Nanobody variants against an archaeal PadR domain protein

The target was an archaeal transcription regulator PadR N-terminal domain-containing protein: MTEDPKKQFVQRISRSFLDILILRLIQAEPMWGYKIIKKTESLFEIKLRHGAIYPLLNTLEAEGYARSEKITKKGRIRKVYEITPKGIQLIDAYHEVLKEQLEKLDLQKEA

The starting nanobody, numbered sequentially like the target rather than by an antibody scheme, was: EVQLVESGGGVVQPGGSLRLSCVASRIISEYDLRAWYRQTPGNQRDWLATINSKGRTDYADSVKGRFTVSRDNAKNTVYLQMNSLRPEDTALYYCRDLTYNYWGQGTLVTVSS

Folding the sequences together gives this model.
Amino acid sequence: MTEDPKKQFVQRISRSFLDILILRLIQAEPMWGYKIIKKTESLFEIKLRHGAIYPLLNTLEAEGYARSEKITKKGRIRKVYEITPKGIQLIDAYHEVLKEQLEKLDLQKEA
Amino acid sequence: EVQLVESGGGVVQPGGSLRLSCVASRIISEYDLRAWYRQTPGNQRDWLATINSKGRTDYADSVKGRFTVSRDNAKNTVYLQMNSLRPEDTALYYCRDLTYNYWGQGTLVTVSS
């Protein structure tokens, strides 16, 4: 269990803000749920419980941050998730909060 | 890497119309998601309209019915048709790529008599 501290911190942040990470993924490309799971695990080096992801996607859609369409691809019906304008607003707010926190930490650079 | 260039801004009288254009320097993505925003001095940029690669649109309540977003994928161009313009529509109008978060430089729209 001895890992690089950076990797441990990345895993904590990614699990704490999983909804934001999912929204950022579908911001770049509309995706079906299985692809969201695979990309999240690959990009952020975390192991996800599949039963946790689909309820989160349902919540994001119910609150209007994402929406979905059923499409047919290769004879299969897939539920593809797309970010909404409200979801974009949430990501922008998250980025602004992070920027503000970093700026507050700069007050510790005293001579 | 990708540049967005807005054009079509200008001065128009109340009740008039303008059509803004947003040209991308290259194809951003097959899933290109673009939006229009506007900004008045001292305020944050306000979202107006979004259009996905298939032509699905969303509008802010403040402009619904007066503004129409459309796209011409062959030209990598998104348009904002603005009708029934009012003085409160005076702003700097920005195009935004929502896939990779690029912004244009803005085009100024002034609605005054």

All structures and changes in binding described here came from computation, not measurement.

1. Mutating threonine 99 to asparagine in the nanobody's CDR3 was predicted to strengthen binding. Thr99 had rested against the target's Ala28, whereas Asn99 hydrogen-bonded to the backbone of Gln27 and Ala28. These residues end a helix, where exposed carbonyls probably suited an amide donor with more reach than threonine. This variant became the parent sequence.

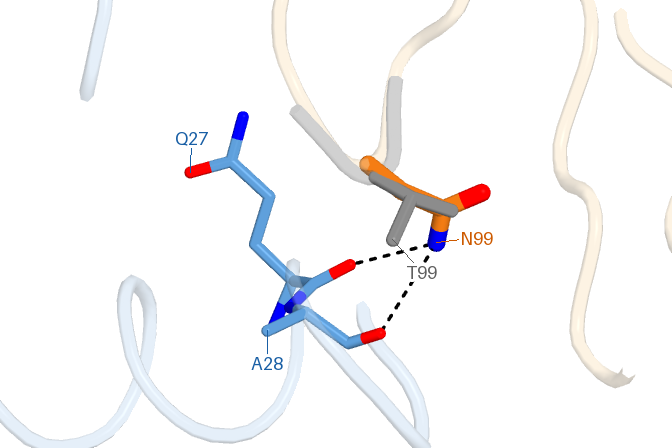
Threonine 99 to asparagine, with the old side chain in gray, the new one in orange and target residues Gln27 and Ala28 in blue. These views use one predicted model apiece and draw its polar contacts as dashes; the text counts only contacts that most of the models share.

2. With leucine 33 changed to tyrosine in CDR1, the modelled interaction got stronger. Leu33 had only grazed the target's Ile83. Tyr33 lay against Glu82 and Ile83 and hydrogen-bonded to Arg67 and the Ile83 backbone, while the nanobody's Thr50 gained contact with target Pro85. The larger ring plausibly filled space over the target's strands that leucine had left open. The mutation was carried forward.

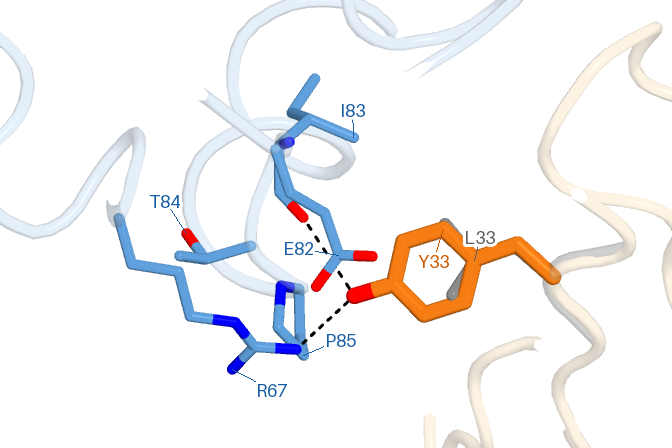
Leucine 33 to tyrosine, beside target Arg67, Glu82 and Ile83.

3. Tyrosine 33 to phenylalanine, combined with arginine 96 to lysine in CDR3, ranked lower than the parent sequence. Phe33 lacked the tyrosine's hydrogen bonds and lay against target Ile83 and Ile88, while Lys96 preserved the arginine's salt bridge to target Asp92. The nanobody also moved. Its Tyr37 and Trp47 gained contacts with Asp92 and Gln89, respectively, but Thr50 left Pro85, Asn52 left Glu82 and Asn99 lost its bond to Gln27. This variant alone could not assign the cost to either mutation, and neither was kept.

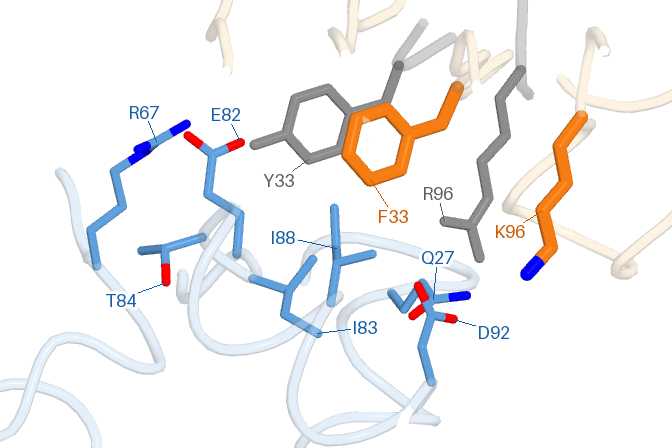
Tyrosine 33 to phenylalanine and arginine 96 to lysine, with target residues including Arg67, Ile83, Ile88 and Asp92.

4. Arginine 96 to lysine alone was predicted to weaken binding. Arg96 had paired with Asp92 on a target helix, but here Lys96 made no lasting contact. Since the previous variant had ranked lower even with the salt bridge intact, positive charge alone seemed insufficient, and arginine's longer reach and broad guanidinium group probably mattered. Arg96 stayed.

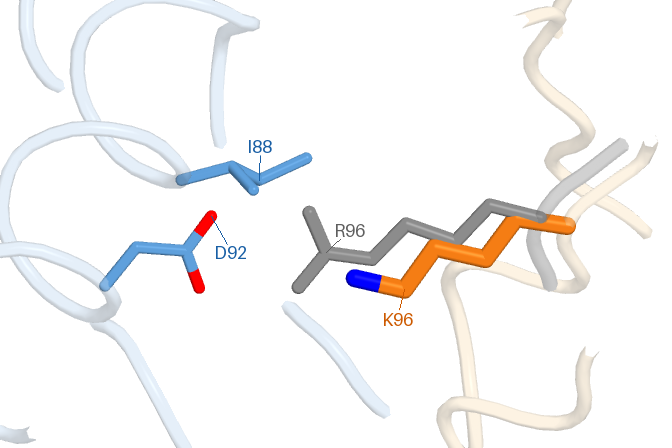
Arginine 96 to lysine, near target Ile88 and Asp92.

5. Threonine 50 to serine in CDR2, together with leucine 98 to phenylalanine in CDR3, gave a better predicted binder. Phe98 retained the leucine's backbone hydrogen bond to target Gln27 and its contact with Ile88, and also reached Pro85. Ser50 largely withdrew from that proline, and the nanobody's Asn99 no longer pressed against Ala28. An aromatic ring would suit the nonpolar Pro85 and Ile88 surface, and serine may have made room for it, but neither mutation was tested alone. Both entered the parent sequence.

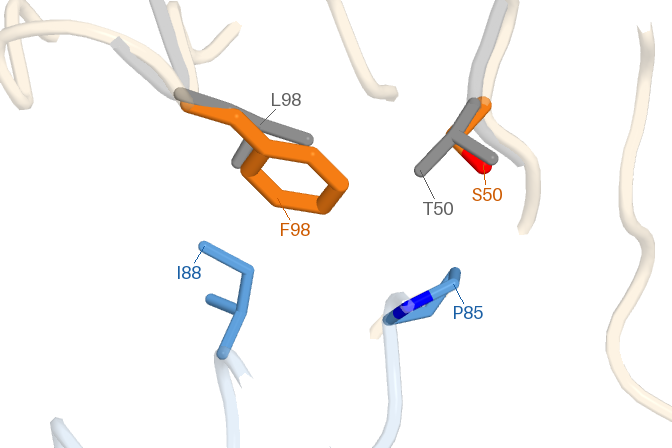
Leucine 98 to phenylalanine and threonine 50 to serine, around target Pro85 and Ile88.

6. Asparagine 99 to aspartate was predicted to be severely damaging. No reliable bound arrangement emerged, so the new contacts were unknown. Aspartate resembles asparagine in shape but cannot normally donate hydrogen bonds, and its negative charge would probably be unwelcome beside the target's Gln27 and Ala28 carbonyls and nearby Glu29. The parent kept Asn99.

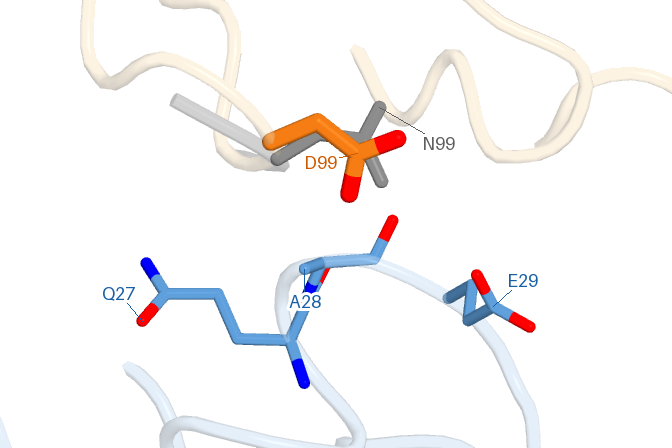
Asparagine 99 to aspartate, overlaid on the parent's bound position beside target Gln27, Ala28 and Glu29.

7. Changing tyrosine 100 to methionine in CDR3 left the ranking essentially unchanged. Tyr100 had only brushed target Ala28, and Met100 found no consistent partner, suggesting a peripheral position. The neighboring Asn99 also lost its bond to the Ala28 backbone without evident cost. The mutation was not adopted.

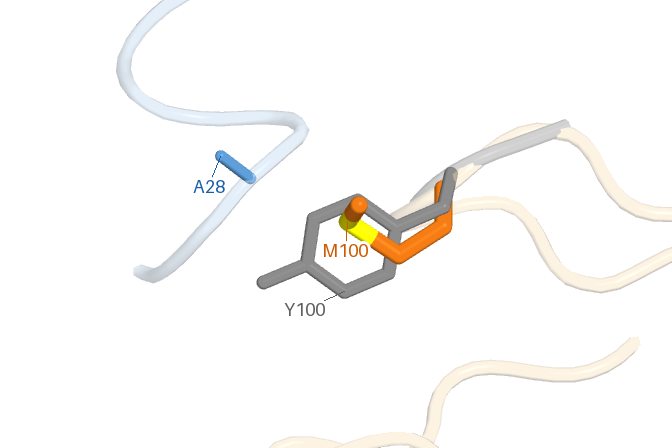
Tyrosine 100 to methionine, near target Ala28.

8. The variant carrying lysine 54 to tyrosine in CDR2 and asparagine 99 to leucine ranked far lower. Lys54 had formed a salt bridge with Glu69 on a target strand, a residue that Tyr54 scarcely reached. Leu99 merely skimmed Gln27 and Ala28, having no side-chain donor for their backbone. Either loss of polar pairing could have contributed, and their shares could not be separated. Both mutations were discarded.

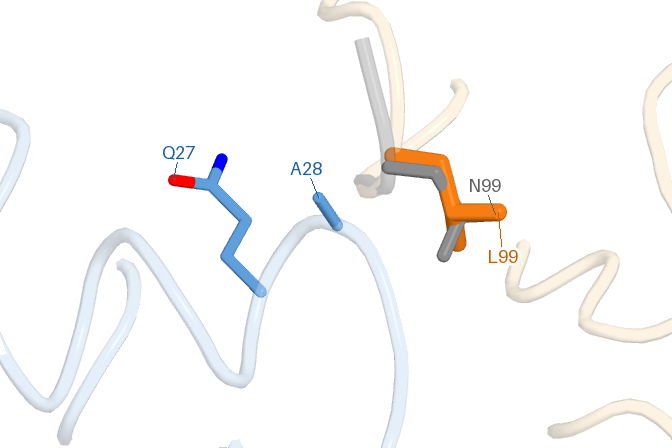
Asparagine 99 to leucine, beside target Gln27 and Ala28.

9. Arginine 96 to tyrosine made the modelled interaction much weaker. The salt bridge to target Asp92 gave way to glancing contacts with Gln27 and Ile88. A rigid, neutral ring apparently could neither complement the aspartate nor bury enough surface to compensate, and the parent was unchanged.

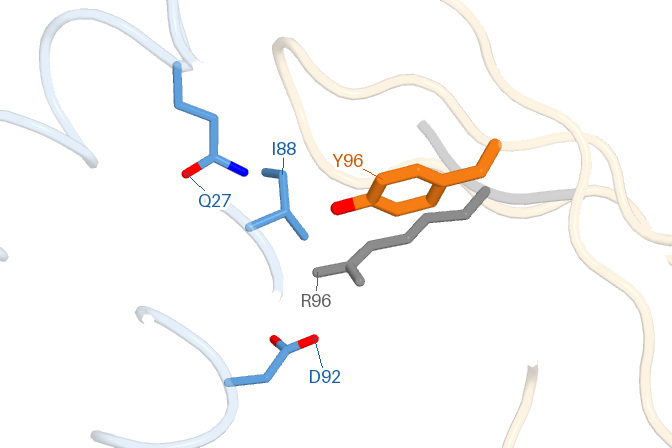
Tyrosine in place of arginine 96, with target Gln27, Ile88 and Asp92.

10. A much poorer predicted binder resulted from arginine 96 to phenylalanine. Phe96 made no persistent contact, the nanobody settled differently, and its Asp58 came away from target Pro85. With the lysine and tyrosine results, this suggested that the pairing of arginine with Asp92 helped hold the wider interface in place. Arg96 was retained.

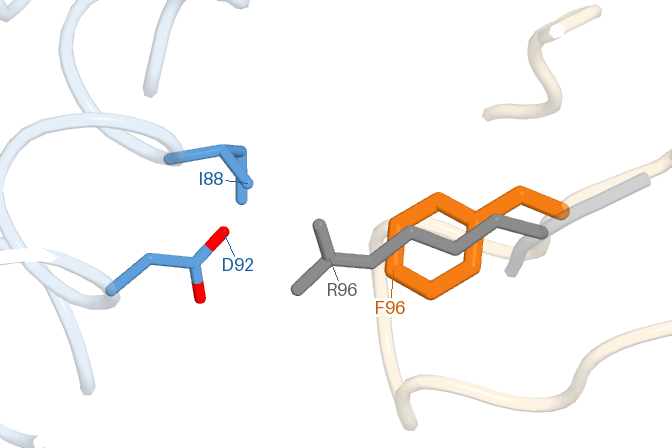
Phenylalanine in place of arginine 96, with target Ile88 and Asp92.

11. Pairing asparagine 52 to lysine in CDR2 with arginine 96 to lysine was predicted to weaken binding greatly. Lys52 replaced a hydrogen bond to target Glu82 with a salt bridge and close contact, but brought its positive charge near target Arg67. The nanobody's Tyr33 lost its hydrogen bonds and its contact with Glu82, although Lys96 still paired with Asp92. The drop exceeded that seen with Lys96 alone, suggesting an added penalty from Lys52. Neither mutation was kept.

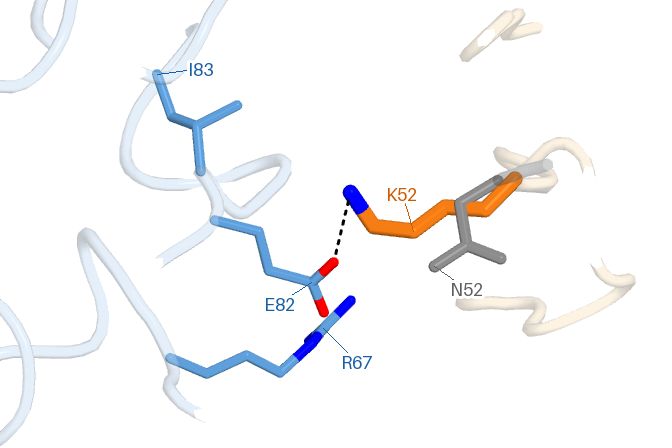
Asparagine 52 to lysine, among target Arg67, Glu82 and Ile83.

12. Tyrosine 33 to phenylalanine alone was predicted to be tolerated, ranking about level with the parent. Phe33 stayed against target Ile83 while giving up the Glu82 contact and the hydrogen bonds to Arg67 and the Ile83 backbone. The earlier gain over leucine therefore probably came from the ring more than the hydroxyl, and Lys96 was the likelier liability in variant 3. Tyr33 remained in the parent.

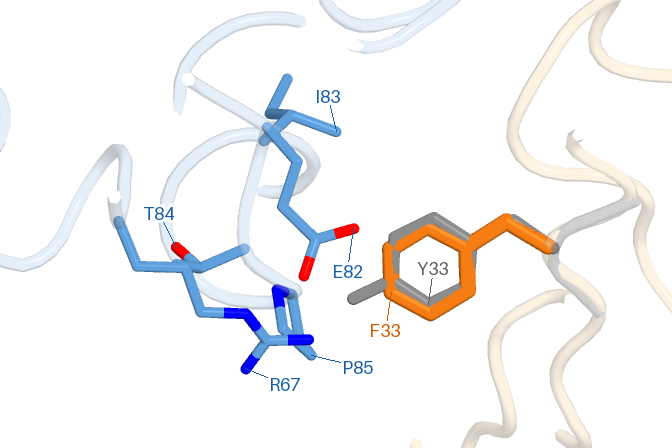
Tyrosine 33 to phenylalanine, beside target Arg67, Glu82 and Ile83.

13. With asparagine 52 to lysine as the only mutation, the modelled interaction got weaker. Lys52 again lay against target Glu82 and formed a salt bridge, and the nanobody's Tyr33 again lost its hydrogen bonds and Glu82 contact. Phe33 had given up the same contacts harmlessly, so they did not fully explain the result. The long, charged side chain may have crowded the site or been costly to strip of water. Asn52 stayed.

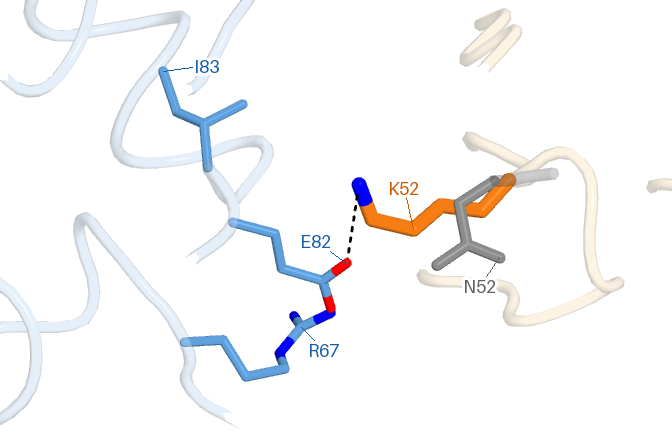
Lysine in place of asparagine 52, with target Arg67, Glu82 and Ile83.

14. Tyrosine 31 to phenylalanine in CDR1 made no appreciable difference to predicted binding. Both rings rested on Glu29 and Pro30 in a target loop, so the hydroxyl appeared dispensable. The parent sequence was left as it was.

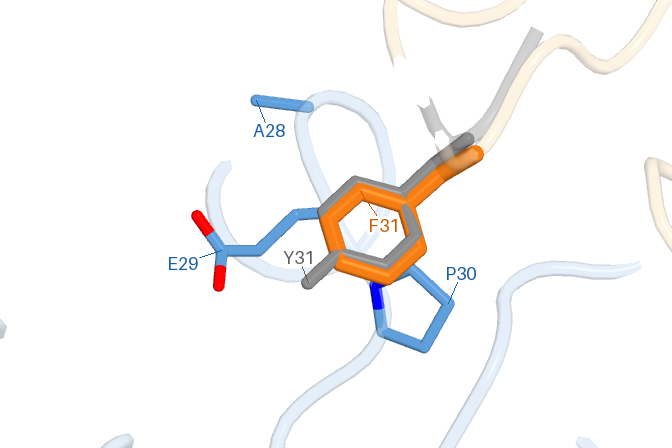
Tyrosine 31 to phenylalanine, beside target Ala28, Glu29 and Pro30.

15. Replacing tyrosine 33 with glycine was predicted to be highly damaging. Gly33 held none of the contacts with target Arg67, Glu82 and Ile83. Given that phenylalanine had been tolerated, the likely cause was the loss of bulk against Ile83, perhaps compounded by a more flexible backbone. The mutation was dropped.

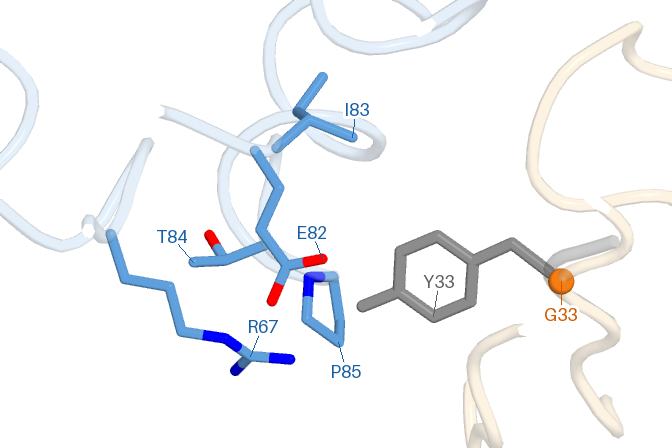
Tyrosine 33 to glycine, opposite target Arg67, Glu82 and Ile83.

16. Asparagine 101 to threonine in CDR3 ranked about the same as the parent. Both residues hydrogen-bonded to target Gln27, suggesting that either small polar side chain could serve. Asn101 was left in place.

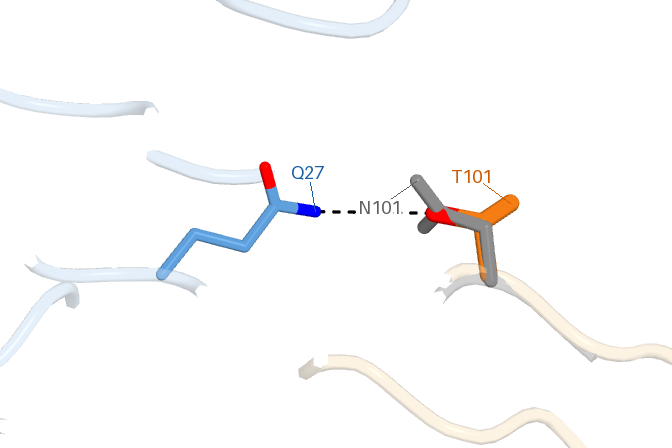
Asparagine 101 to threonine, next to target Gln27.

17. Predicted binding held roughly steady with tyrosine 31 changed to serine. Ser31 only grazed target Glu29 and Pro30, where the ring had rested, and the nanobody's Asn99 lost its bond to the Ala28 backbone. Even the ring at position 31 thus seemed to add little. This mutation was not carried forward.

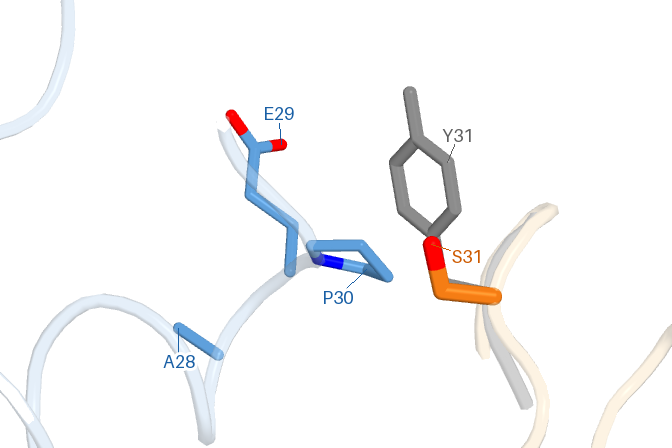
Tyrosine 31 to serine, near target Ala28, Glu29 and Pro30.

The best design overall was variant 5, which differed from the start by Tyr33, Ser50, Phe98 and Asn99. It ranked far higher than the starting nanobody, and its interface was predicted with confidence.

Its sequence was: EVQLVESGGGVVQPGGSLRLSCVASRIISEYDYRAWYRQTPGNQRDWLASINSKGRTDYADSVKGRFTVSRDNAKNTVYLQMNSLRPEDTALYYCRDFNYNYWGQGTLVTVSS

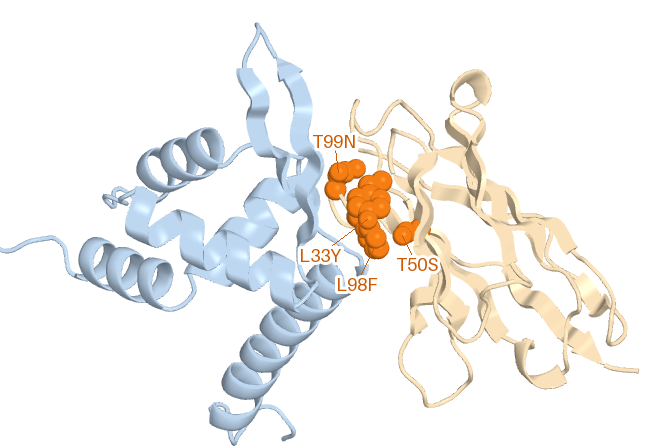
The final complex, with the target in pale blue, the nanobody in pale orange and the side chains that differ from the start as orange spheres.

The predictions favored three features most clearly: arginine at nanobody position 96 facing target Asp92, a neutral amide donor at 99 facing the Gln27 and Ala28 backbone, and an aromatic ring at 33 against Ile83. Asparagine at 52 was preferred to lysine beside Glu82. Phenylalanine at 98, covering Pro85 and Ile88, was favored together with serine at 50. The nanobody's Lys54 and Asp58 supplied salt bridges to Glu69 and Arg67, and its framework Trp47 rested on Pro85, though their individual worth was not established. Positions 31, 100 and 101 tolerated the mutations tried.

The predictions argued against lysine or aromatic residues at 96, aspartate at 99, glycine at 33, lysine at 52, and the combination of Tyr54 with Leu99. They favored side chains that fitted the local shape and chemistry, since neither keeping a charge nor adding a salt bridge was enough in itself.